# Heavy-chain edits to an antibody Fv modelled against a polyketide cyclase

The target was a polyketide cyclase from Actinomycetes.

Target sequence: MWTFEHSVETPAEPAAIWRLYTDVSRWPTWNNAVEQVRLNGPFTAGATGELTPTGQEPLPLRIADATENTGYVSETEIADTVTLRLVNTLTALPNGRTRITHRAELVGPAADHFGHSFGPALTAGIPRSVETLAALAERED

Starting Fv, with heavy (HC) and light (LC) chains each numbered sequentially: VH: QVQLVQSGAEVKKPGASVKVSCKASGYTAPLHYIHWVRQAPGQGLEWIGEFNGVIGETNYNEKFKSKATMTVDTSTNTAYMELSSLRSEDTAVYYCASRDSVRDRRALRYWGQGTLVTVSS VL: DIQMTQSPSSLSASVGDRVTITCSASSSVDYVYWYQQKPGKAPKLLIYDTSNLASGVPSRFSGSGSGTDYTFTISSLQPEDIATYYCQQGDSFPWTFGQGTKVEIK

A model of the two together, with the target as the first chain:
């Protein structure tokens, strides 16, 4: 399993970040790798939809888990036998701050080879996207 | 937007080799599954093979297996096809093309502009 | 190898005519794909998975069929549709194309 993760700390409350997660129409405002997201229902475990990466065709999207103010897991098929899992978590810290962690996991029979070849390019934008998400949540907190 | 930009036209003598390049602009997704297709003058389309970057496999049309060698350099976002032991019947336009990574798995959605390779004695 | 045979090899029609091209596979395939190639240009995908329009393709283009017999239709031929059209199968390697159908305006 190939993985990458990045964390930032923010004074924003978990609920402010959670509102940005659940409003999938706003994902492009903090994630420049995403052009559009549509869900076929509410942002809950088992929801399905489509994610359109910037400059690409839509990919199948599934919300595998969602726990209010705590985090979610999404799954996107990005190639034959390779699934991108995004494990995005919010941790309340003792100092009143929140740690945002965005973790990418490549899973499936081809994930190790795919991750070695394409993983770095695929995940290069995650640190900036987490920083942008945090800044956006601070303005709305 | 995915764009595939190929190297310029080549004129070669019989017995020489040529290496055609295909650079994907802006993103690496087109290099997951890269195909090569040729078209001889006045003729139809002929599939040469697929470079499957996801699993590290290359699938050649048996007709071209000893003629063509396909590679990808992810650091430069460029695919290559080398044609060896060129003969006059290898004169054609050579296209690189890619499928979508998960949709249209059996279709060539993005095409390079083509590279004319002329083999003349 | 699965052979793809197109009919007709060429045709001439008037602007506004309905144009039909058939594609026959030597053994059953799940889907067929259709491409347009204008002179001096790379092929362009029009129809994927037998009947789905690719992004930005006008609705006058359509596809249908199953098994070994597939059809591509232009409901109202336009001057810009002058091109050669190819069907393709991707069920098995080697991928194969039909020989092409040249469409001209009378």
């Amino acid at each position: 399993m190939w993985t990458f993760e990045h964390s930032v700390e923010t004074p924003a409350e978990p609920a402010a970040i959670w509102r940005l997660y659940t409003d999938v129409s706003r994902w492009p405002t903090w994630n420049n790798a995403v052009e559009q997201v549509r869900l076929n229902g509410p942002f809950t475990a088992g929801a399905t939809g489509e994610l359109t990466p910037t400059g690409q065709e839509p990919l199948p999207l599934r919300i595998a888990d969602a726990t209010e103010n705590t985090g979610y897991v999404s799954e996107t098929e990005i190639a034959d036998t390779v699934t991108l899992r995004l494990v995005n978590t919010l941790t309340a810290l003792p100092n009143g701050r929140t740690r945002i962690t965005h973790r990418a996991e490549l899973v499936g029979p081809a994930a190790d080879h795919f991750g070695h070849s394409f993983g770095p390019a695929l995940t290069a934008g995650i640190p900036r996207s987490v920083e942008t998400l945090a800044a956006l949540a601070e303005r709305e907190d | 937007q995915v764009q595939l930009v190929q190297s310029g036209a080549e004129v070669k003598k019989p017995g020489a080799s040529v290496k055609v390049s295909c650079k994907a602009s802006g993103y690496t997704a087109p290099l997951h599954y890269i195909h090569w297709v040729r078209q001889a003058p006045g003729q139809g389309l002929e599939w040469i093979g697929e470079f499957n970057g996801v699993i590290g496999e290359t699938n050649y049309n048996e007709k071209f297996k000893s003629k063509a060698t396909m590679t990808v350099d992810t650091s430069t976002n460029t695919a290559y096809m080398e044609l060896s032991s060129l003969r006059s019947e290898d004169t054609a336009v050579y296209y690189c093309a890619s499928r979508d990574s998960v949709r249209d798995r059996r279709a060539l959605r993005y095409w390079g502009q083509g590279t004319l390779v002329t083999v003349s004695s | 190898d699965i052979q793809m045979t197109q009919s007709p090899s060429s045709l001439s029609a008037s602007v506004g005519d309905r144009v039909t091209i058939t594609c026959s596979a030597s053994s059953s395939v799940d889907y067929v794909y259709w491409y347009q190639q204008k002179p001096g240009k790379a092929p362009k995908l029009l129809i994927y998975d037998t009947s789905n329009l690719a992004s930005g393709v006008p609705s006058r283009f359509s596809g249908s069929g199953s098994g070994t017999d597939y059809t591509f239709t232009i409901s109202s031929l336009q001057p810009e549709d002058i091109a050669t059209y190819y069907c393709q199968q991707g069920d098995s390697f080697p991928w194969t194309f039909g020989q092409g159908t040249k469409v001209e305006i009378k």

All structures and outcomes reported here were computed by a structure prediction model, and none has been tested experimentally.

## CDR-H3 and CDR-H2

The first variant, HC V102G, left predicted binding essentially unchanged. In the starting design, HC Val102 in CDR-H3 lay against target Leu59, Glu77, Ile78 and Ala79, whereas glycine made no persistent contact there. Removing a branched hydrophobic side chain often costs packing, so the result suggested that this valine contributed less than its contacts implied. The starting design remained the current lead.

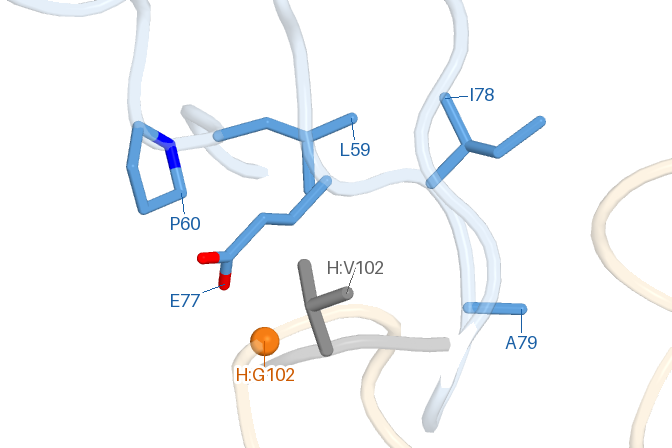
HC V102G beside target Leu59, Pro60, Glu77, Ile78 and Ala79, with the old side chain in gray, the new one in orange and target residues in blue. Only one of the repeated predictions is pictured each time, with dashes for its possible hydrogen bonds; the discussion ignores those that don't recur across predictions.

HC G56S was a poorer predicted binder and was dropped. HC Gly56 in CDR-H2 had only grazed target His113, and with serine in its place the model could not position the Fv reliably. Glycine permits backbone angles that other residues adopt with difficulty, so even a small side chain may have disturbed the loop.

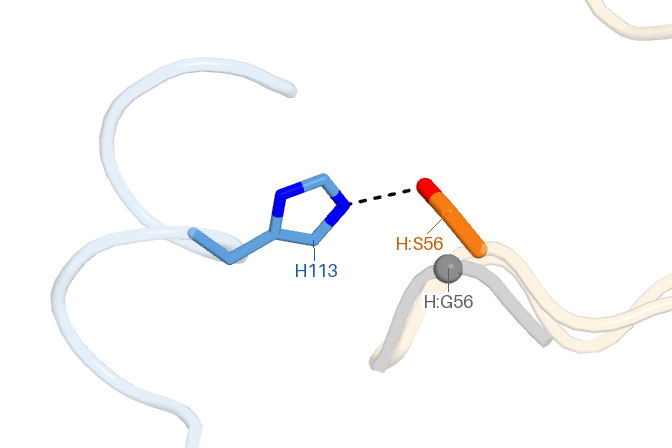
HC G56S and target His113.

With HC G53Q, predicted binding was reduced, and the edit was not kept. The backbone of HC Gly53, also in CDR-H2, had formed a hydrogen bond with target His113. The glutamine variant gave no dependable binding geometry, so its contacts could not be assessed. One plausible reading was that a loop approaching the target through its backbone had little room for a long side chain.

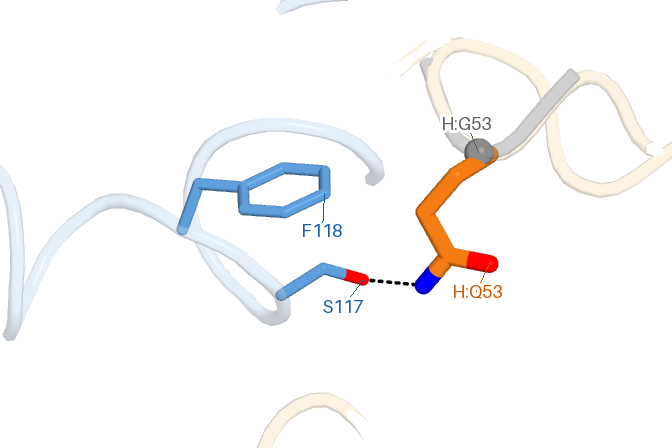
HC G53Q with target Ser117 and Phe118.

## CDR-H1 and the neighbouring loops

HC G26L improved the modelled interface and became the current lead. Neither glycine nor leucine at this CDR-H1 position made lasting contact with the target. The gain appeared elsewhere, as the framework residue HC Thr74 came to rest against target Ser117. Leucine may have restricted the loop or shifted how the heavy chain sat, but the contacts did not establish a mechanism.

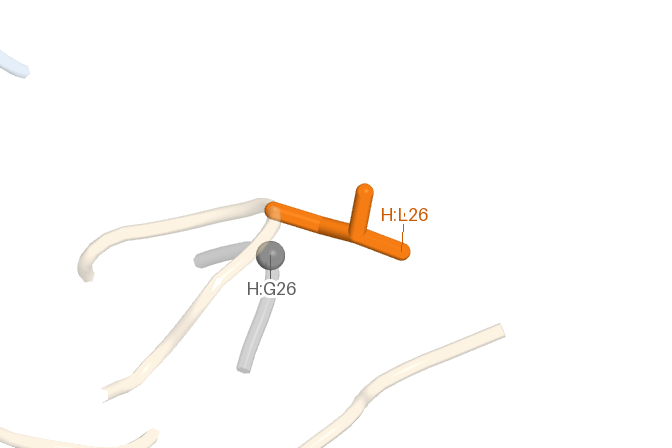
HC G26L, with no target residue near enough to be drawn.

HC G56H weakened predicted binding relative to the current lead and was set aside. The histidine made fuller contact with target His113 than glycine had, but the backbone hydrogen bond from HC Val54 to His113 was lost. Both a small and a large replacement had now fared worse at HC position 56, consistent with CDR-H2 needing glycine there to present its backbone to the target.

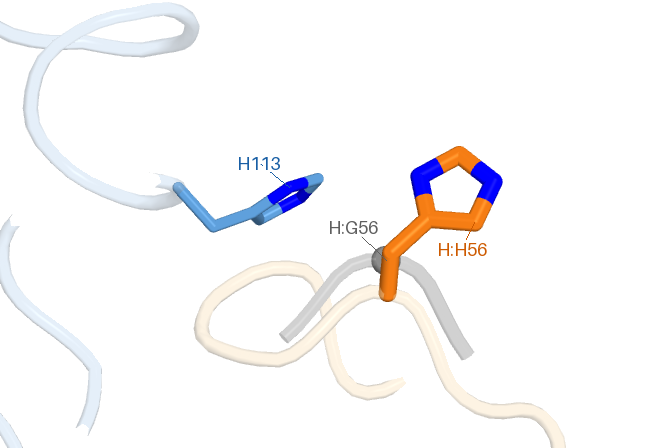
HC G56H and target His113.

The modelled interface deteriorated sharply with HC T28W+V102A, which was discarded. HC Thr28 had rested on target Phe118, and HC Val102 on target Glu77, Ile78 and Ala79, but the variant could not be placed on the target with any certainty. Because glycine had been tolerated at HC position 102 in the starting design, crowding by tryptophan near Phe118 seemed the likelier cause. Neither edit was tested alone, however.

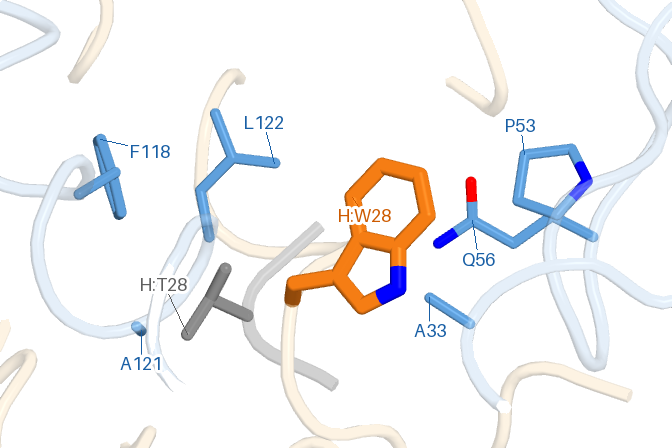
The HC T28W edit of HC T28W+V102A, with target residues including Gln56, Phe118, Ala121 and Leu122.

Predicted binding was about the same after HC Y27R, and the current lead was retained. HC Tyr27 in CDR-H1 had lain against target Thr54 and hydrogen-bonded to its backbone. Arginine preserved that bond and exchanged the packing against Thr54 for packing and a hydrogen bond with target Gln56. This polar target loop apparently accommodated either side chain, with no net benefit from the exchange.

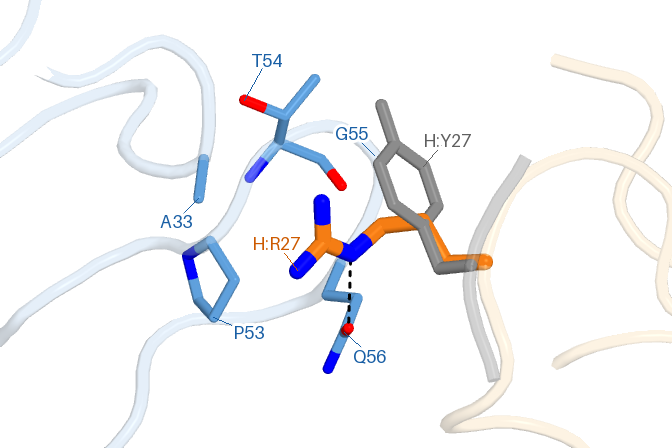
HC Y27R near target Pro53, Thr54, Gly55 and Gln56.

HC H32F was a better predicted binder and was carried forward as the current lead. HC His32 in CDR-H1 had contacted the target's helical residues Phe114 and Phe118; phenylalanine kept both and also reached target Leu122. In addition, HC Thr28 gained contact with Leu122, and HC Ser101 formed a hydrogen bond to the backbone of target Ile78. Phenylalanine retains a flat ring without histidine's polar nitrogens, which probably suited this hydrophobic patch better.

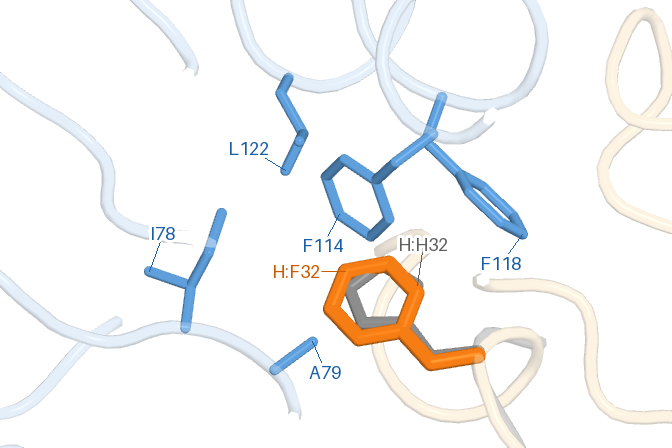
HC H32F among target Ile78, Ala79, Phe114, Phe118 and Leu122.

## Around the target's acidic residues

HC R105K made no appreciable difference to predicted binding and was not adopted. HC Arg105 in CDR-H3 had formed salt bridges with target Glu77 and Asp80. Lysine still lay against Asp80 and paired with its charge, but no longer bridged to Glu77. Arginine's broad guanidinium group spans neighbouring carboxylates more readily than lysine's amine, yet the Glu77 bridge appeared dispensable here.

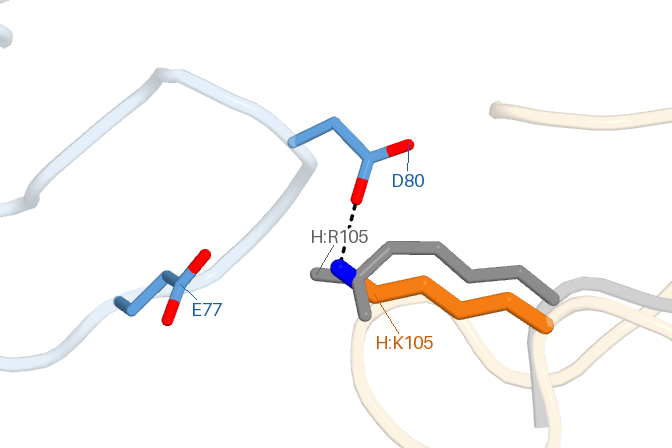
HC R105K with target Glu77 and Asp80.

Predicted binding was much weaker for HC F32M+R109K, so the current lead stood. Methionine at HC position 32 still touched target Phe114 and Phe118, but both it and HC Thr28 lost contact with target Leu122. In CDR-H3, HC Lys109 kept arginine's contact with target Glu57 and added a salt bridge to it. A flexible methionine may have filled the aromatic patch less well than a rigid ring, although the two edits were not separated. The added salt bridge did not rescue the variant.

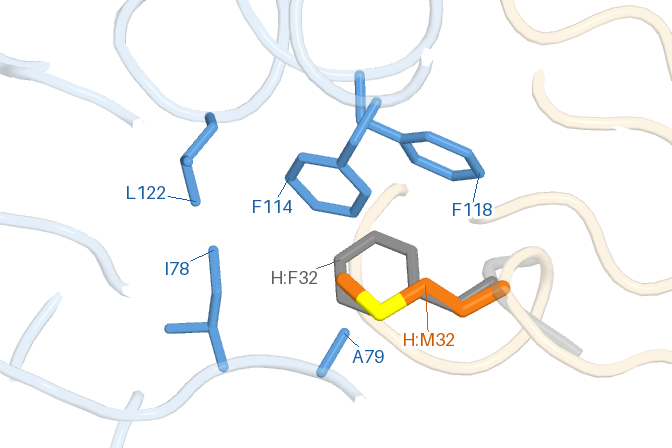
The HC F32M edit of HC F32M+R109K, with target Ile78, Ala79, Phe114, Phe118 and Leu122.

HC Y33K+V102W was a far poorer predicted binder and was rejected. HC Tyr33 in CDR-H1 had lain across target Ala79 and Asp80 and hydrogen-bonded to the Asp80 backbone; lysine offered only a salt bridge to Asp80. HC Trp102 contacted target Leu59 and Pro60, giving up valine's contacts with target Glu77 and Ile78.

The salt bridges from HC Arg99 to target Asp80 and from HC Arg105 to target Glu77 also disappeared, as did contact between HC Leu31 and target Phe118. HC Val2 gained a main-chain hydrogen bond with target Gly55. Lysine may have competed with HC Arg99 for Asp80, or tryptophan may have displaced CDR-H3, but the paired edits could not distinguish these explanations.

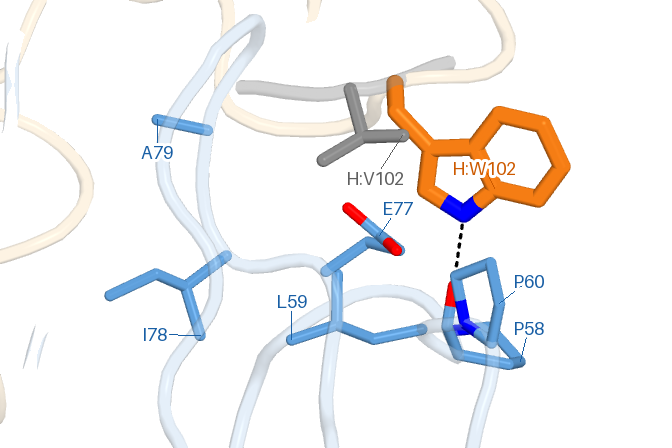
The HC V102W edit of HC Y33K+V102W, with target Pro58, Leu59, Pro60, Glu77, Ile78 and Ala79.

## CDR-H1 and CDR-H3 along the target's loops

HC Y27T+I34M gave stronger predicted binding and took over as the current lead. Whereas HC Tyr27 had rested on target Thr54, threonine lay against target Gln56 and hydrogen-bonded to it. Neither isoleucine nor methionine at HC position 34 engaged the target consistently. HC Val2 gained the main-chain hydrogen bond with target Gly55, while HC Phe32 lost contact with target Leu122.

The smaller threonine may have let the HC N-terminus approach the target loop, or methionine may have adjusted packing within the Fv. Neither edit could be credited alone. Contact with Gln56 was an incomplete explanation, since HC Arg27 had also made it without a gain.

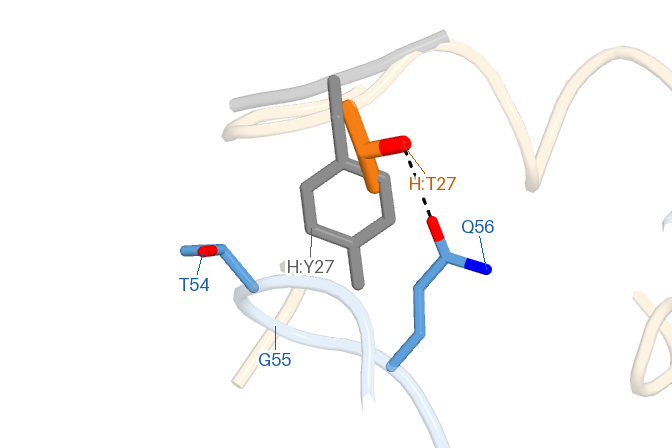
The HC Y27T edit of HC Y27T+I34M, with target Thr54, Gly55 and Gln56.

For HC D100E+R105K, predicted binding was effectively unchanged, and neither edit was kept. HC Asp100 in CDR-H3 had only brushed target Glu57; the longer glutamate pressed against it and brought two negative charges close together. HC Lys105 preserved arginine's contact and salt bridge with target Asp80. HC Val102 shifted from target Ala79 to Leu59, HC Arg103 lost its hydrogen bond to the backbone of target Pro58, and HC Arg109 moved off Glu57. The contacts did not explain why these mostly unfavourable-looking changes cost so little.

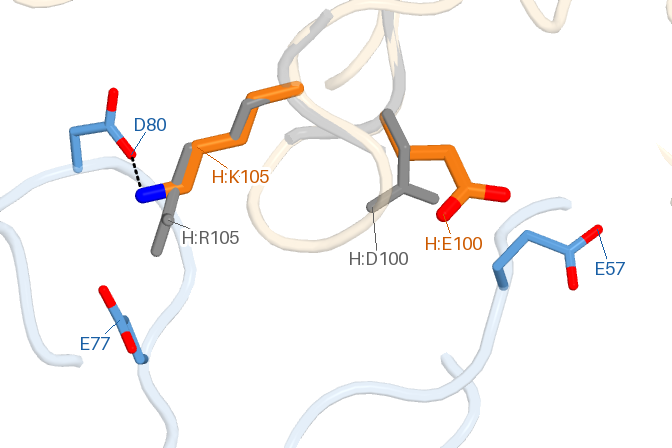
HC D100E+R105K with target Glu57, Glu77 and Asp80.

The modelled interface neither improved nor deteriorated appreciably with HC S101T, leaving the current lead in place. Serine and threonine at this CDR-H3 position both hydrogen-bonded to the backbone of target Ile78. Their shared hydroxyl group probably accounted for the similarity, with threonine's extra methyl group tolerated but adding little.

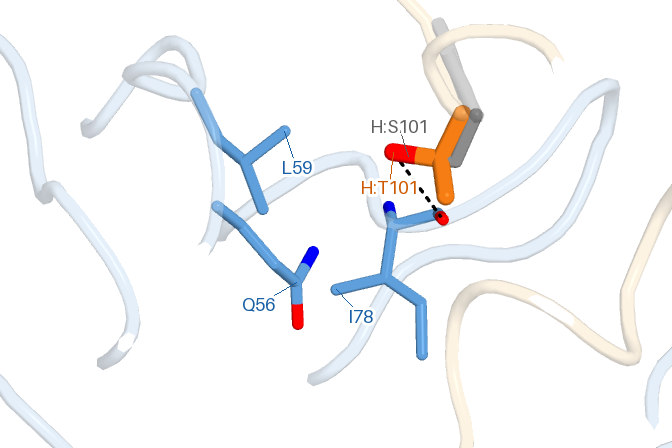
HC S101T near target Gln56, Leu59 and Ile78.

HC Y33W+D100Y greatly reduced predicted binding and was not taken forward. HC Trp33 still covered target Ala79 and Asp80 but lacked tyrosine's hydrogen bond to the Asp80 backbone. HC Tyr100, like aspartate, made only marginal contact with target Glu57. The hydrogen bonds from HC Val2 to target Gly55 and from HC Ser101 to target Ile78 were also lost. Both variants that replaced HC Tyr33 lost its hydrogen bond and fared much worse, suggesting a role for its hydroxyl, although each also put a bulky residue into CDR-H3.

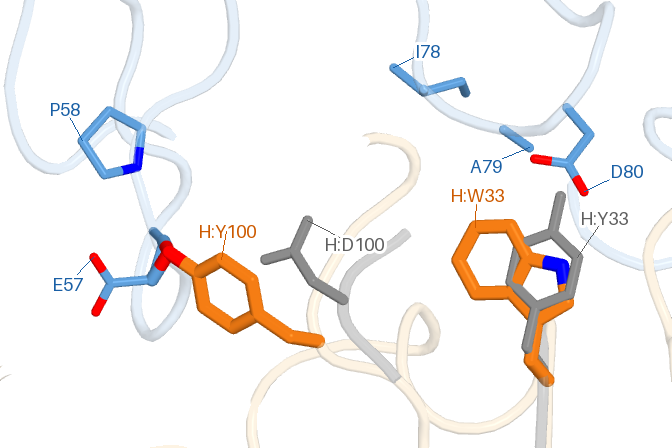
HC Y33W+D100Y with target Glu57, Pro58, Ile78, Ala79 and Asp80.

## The resulting interface

The best design overall carried HC G26L+Y27T+H32F+I34M, all in CDR-H1, with the LC unchanged. It was a far better predicted binder than the starting design, and its interface was modelled with confidence.

Final sequence: VH: QVQLVQSGAEVKKPGASVKVSCKASLTTAPLFYMHWVRQAPGQGLEWIGEFNGVIGETNYNEKFKSKATMTVDTSTNTAYMELSSLRSEDTAVYYCASRDSVRDRRALRYWGQGTLVTVSS VL: DIQMTQSPSSLSASVGDRVTITCSASSSVDYVYWYQQKPGKAPKLLIYDTSNLASGVPSRFSGSGSGTDYTFTISSLQPEDIATYYCQQGDSFPWTFGQGTKVEIK

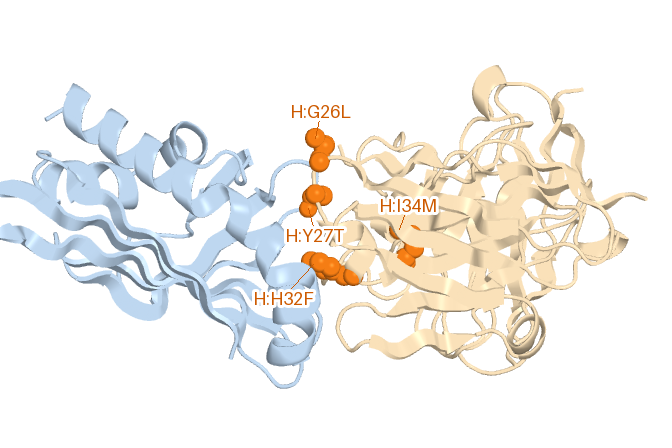
The whole final complex, with the target in pale blue, the binder in pale orange and side chains that differ from the start as orange spheres.

## What the predictions favoured at this target

The heavy chain carried the interface. Against the target's helical patch of Phe114, Phe118 and Leu122, the predictions favoured a nonpolar aromatic ring at HC position 32, supported by HC Thr28, Leu31 and Val54. Beside target His113, they favoured glycine at HC positions 53 and 56.

Around target Ile78, Ala79 and Asp80, the favoured arrangement combined HC Tyr33, a small hydroxyl-bearing residue at HC position 101, and positive charge from HC Arg99 and either arginine or lysine at HC position 105. Near target Gly55 and Gln56, HC Thr27 was favoured in combination with HC Met34. HC Leu26 helped without steadily touching the target, while the side chain of HC Val102 appeared dispensable.

The predictions argued against adding side chains to the two CDR-H2 glycines. More tentatively, because the evidence came from paired edits, they argued against replacing HC Phe32 or Tyr33 and against large aromatic residues at HC positions 28, 100 and 102. A new salt bridge did not by itself signal stronger predicted binding when aromatic packing or hydrogen bonds to the target backbone were lost alongside it.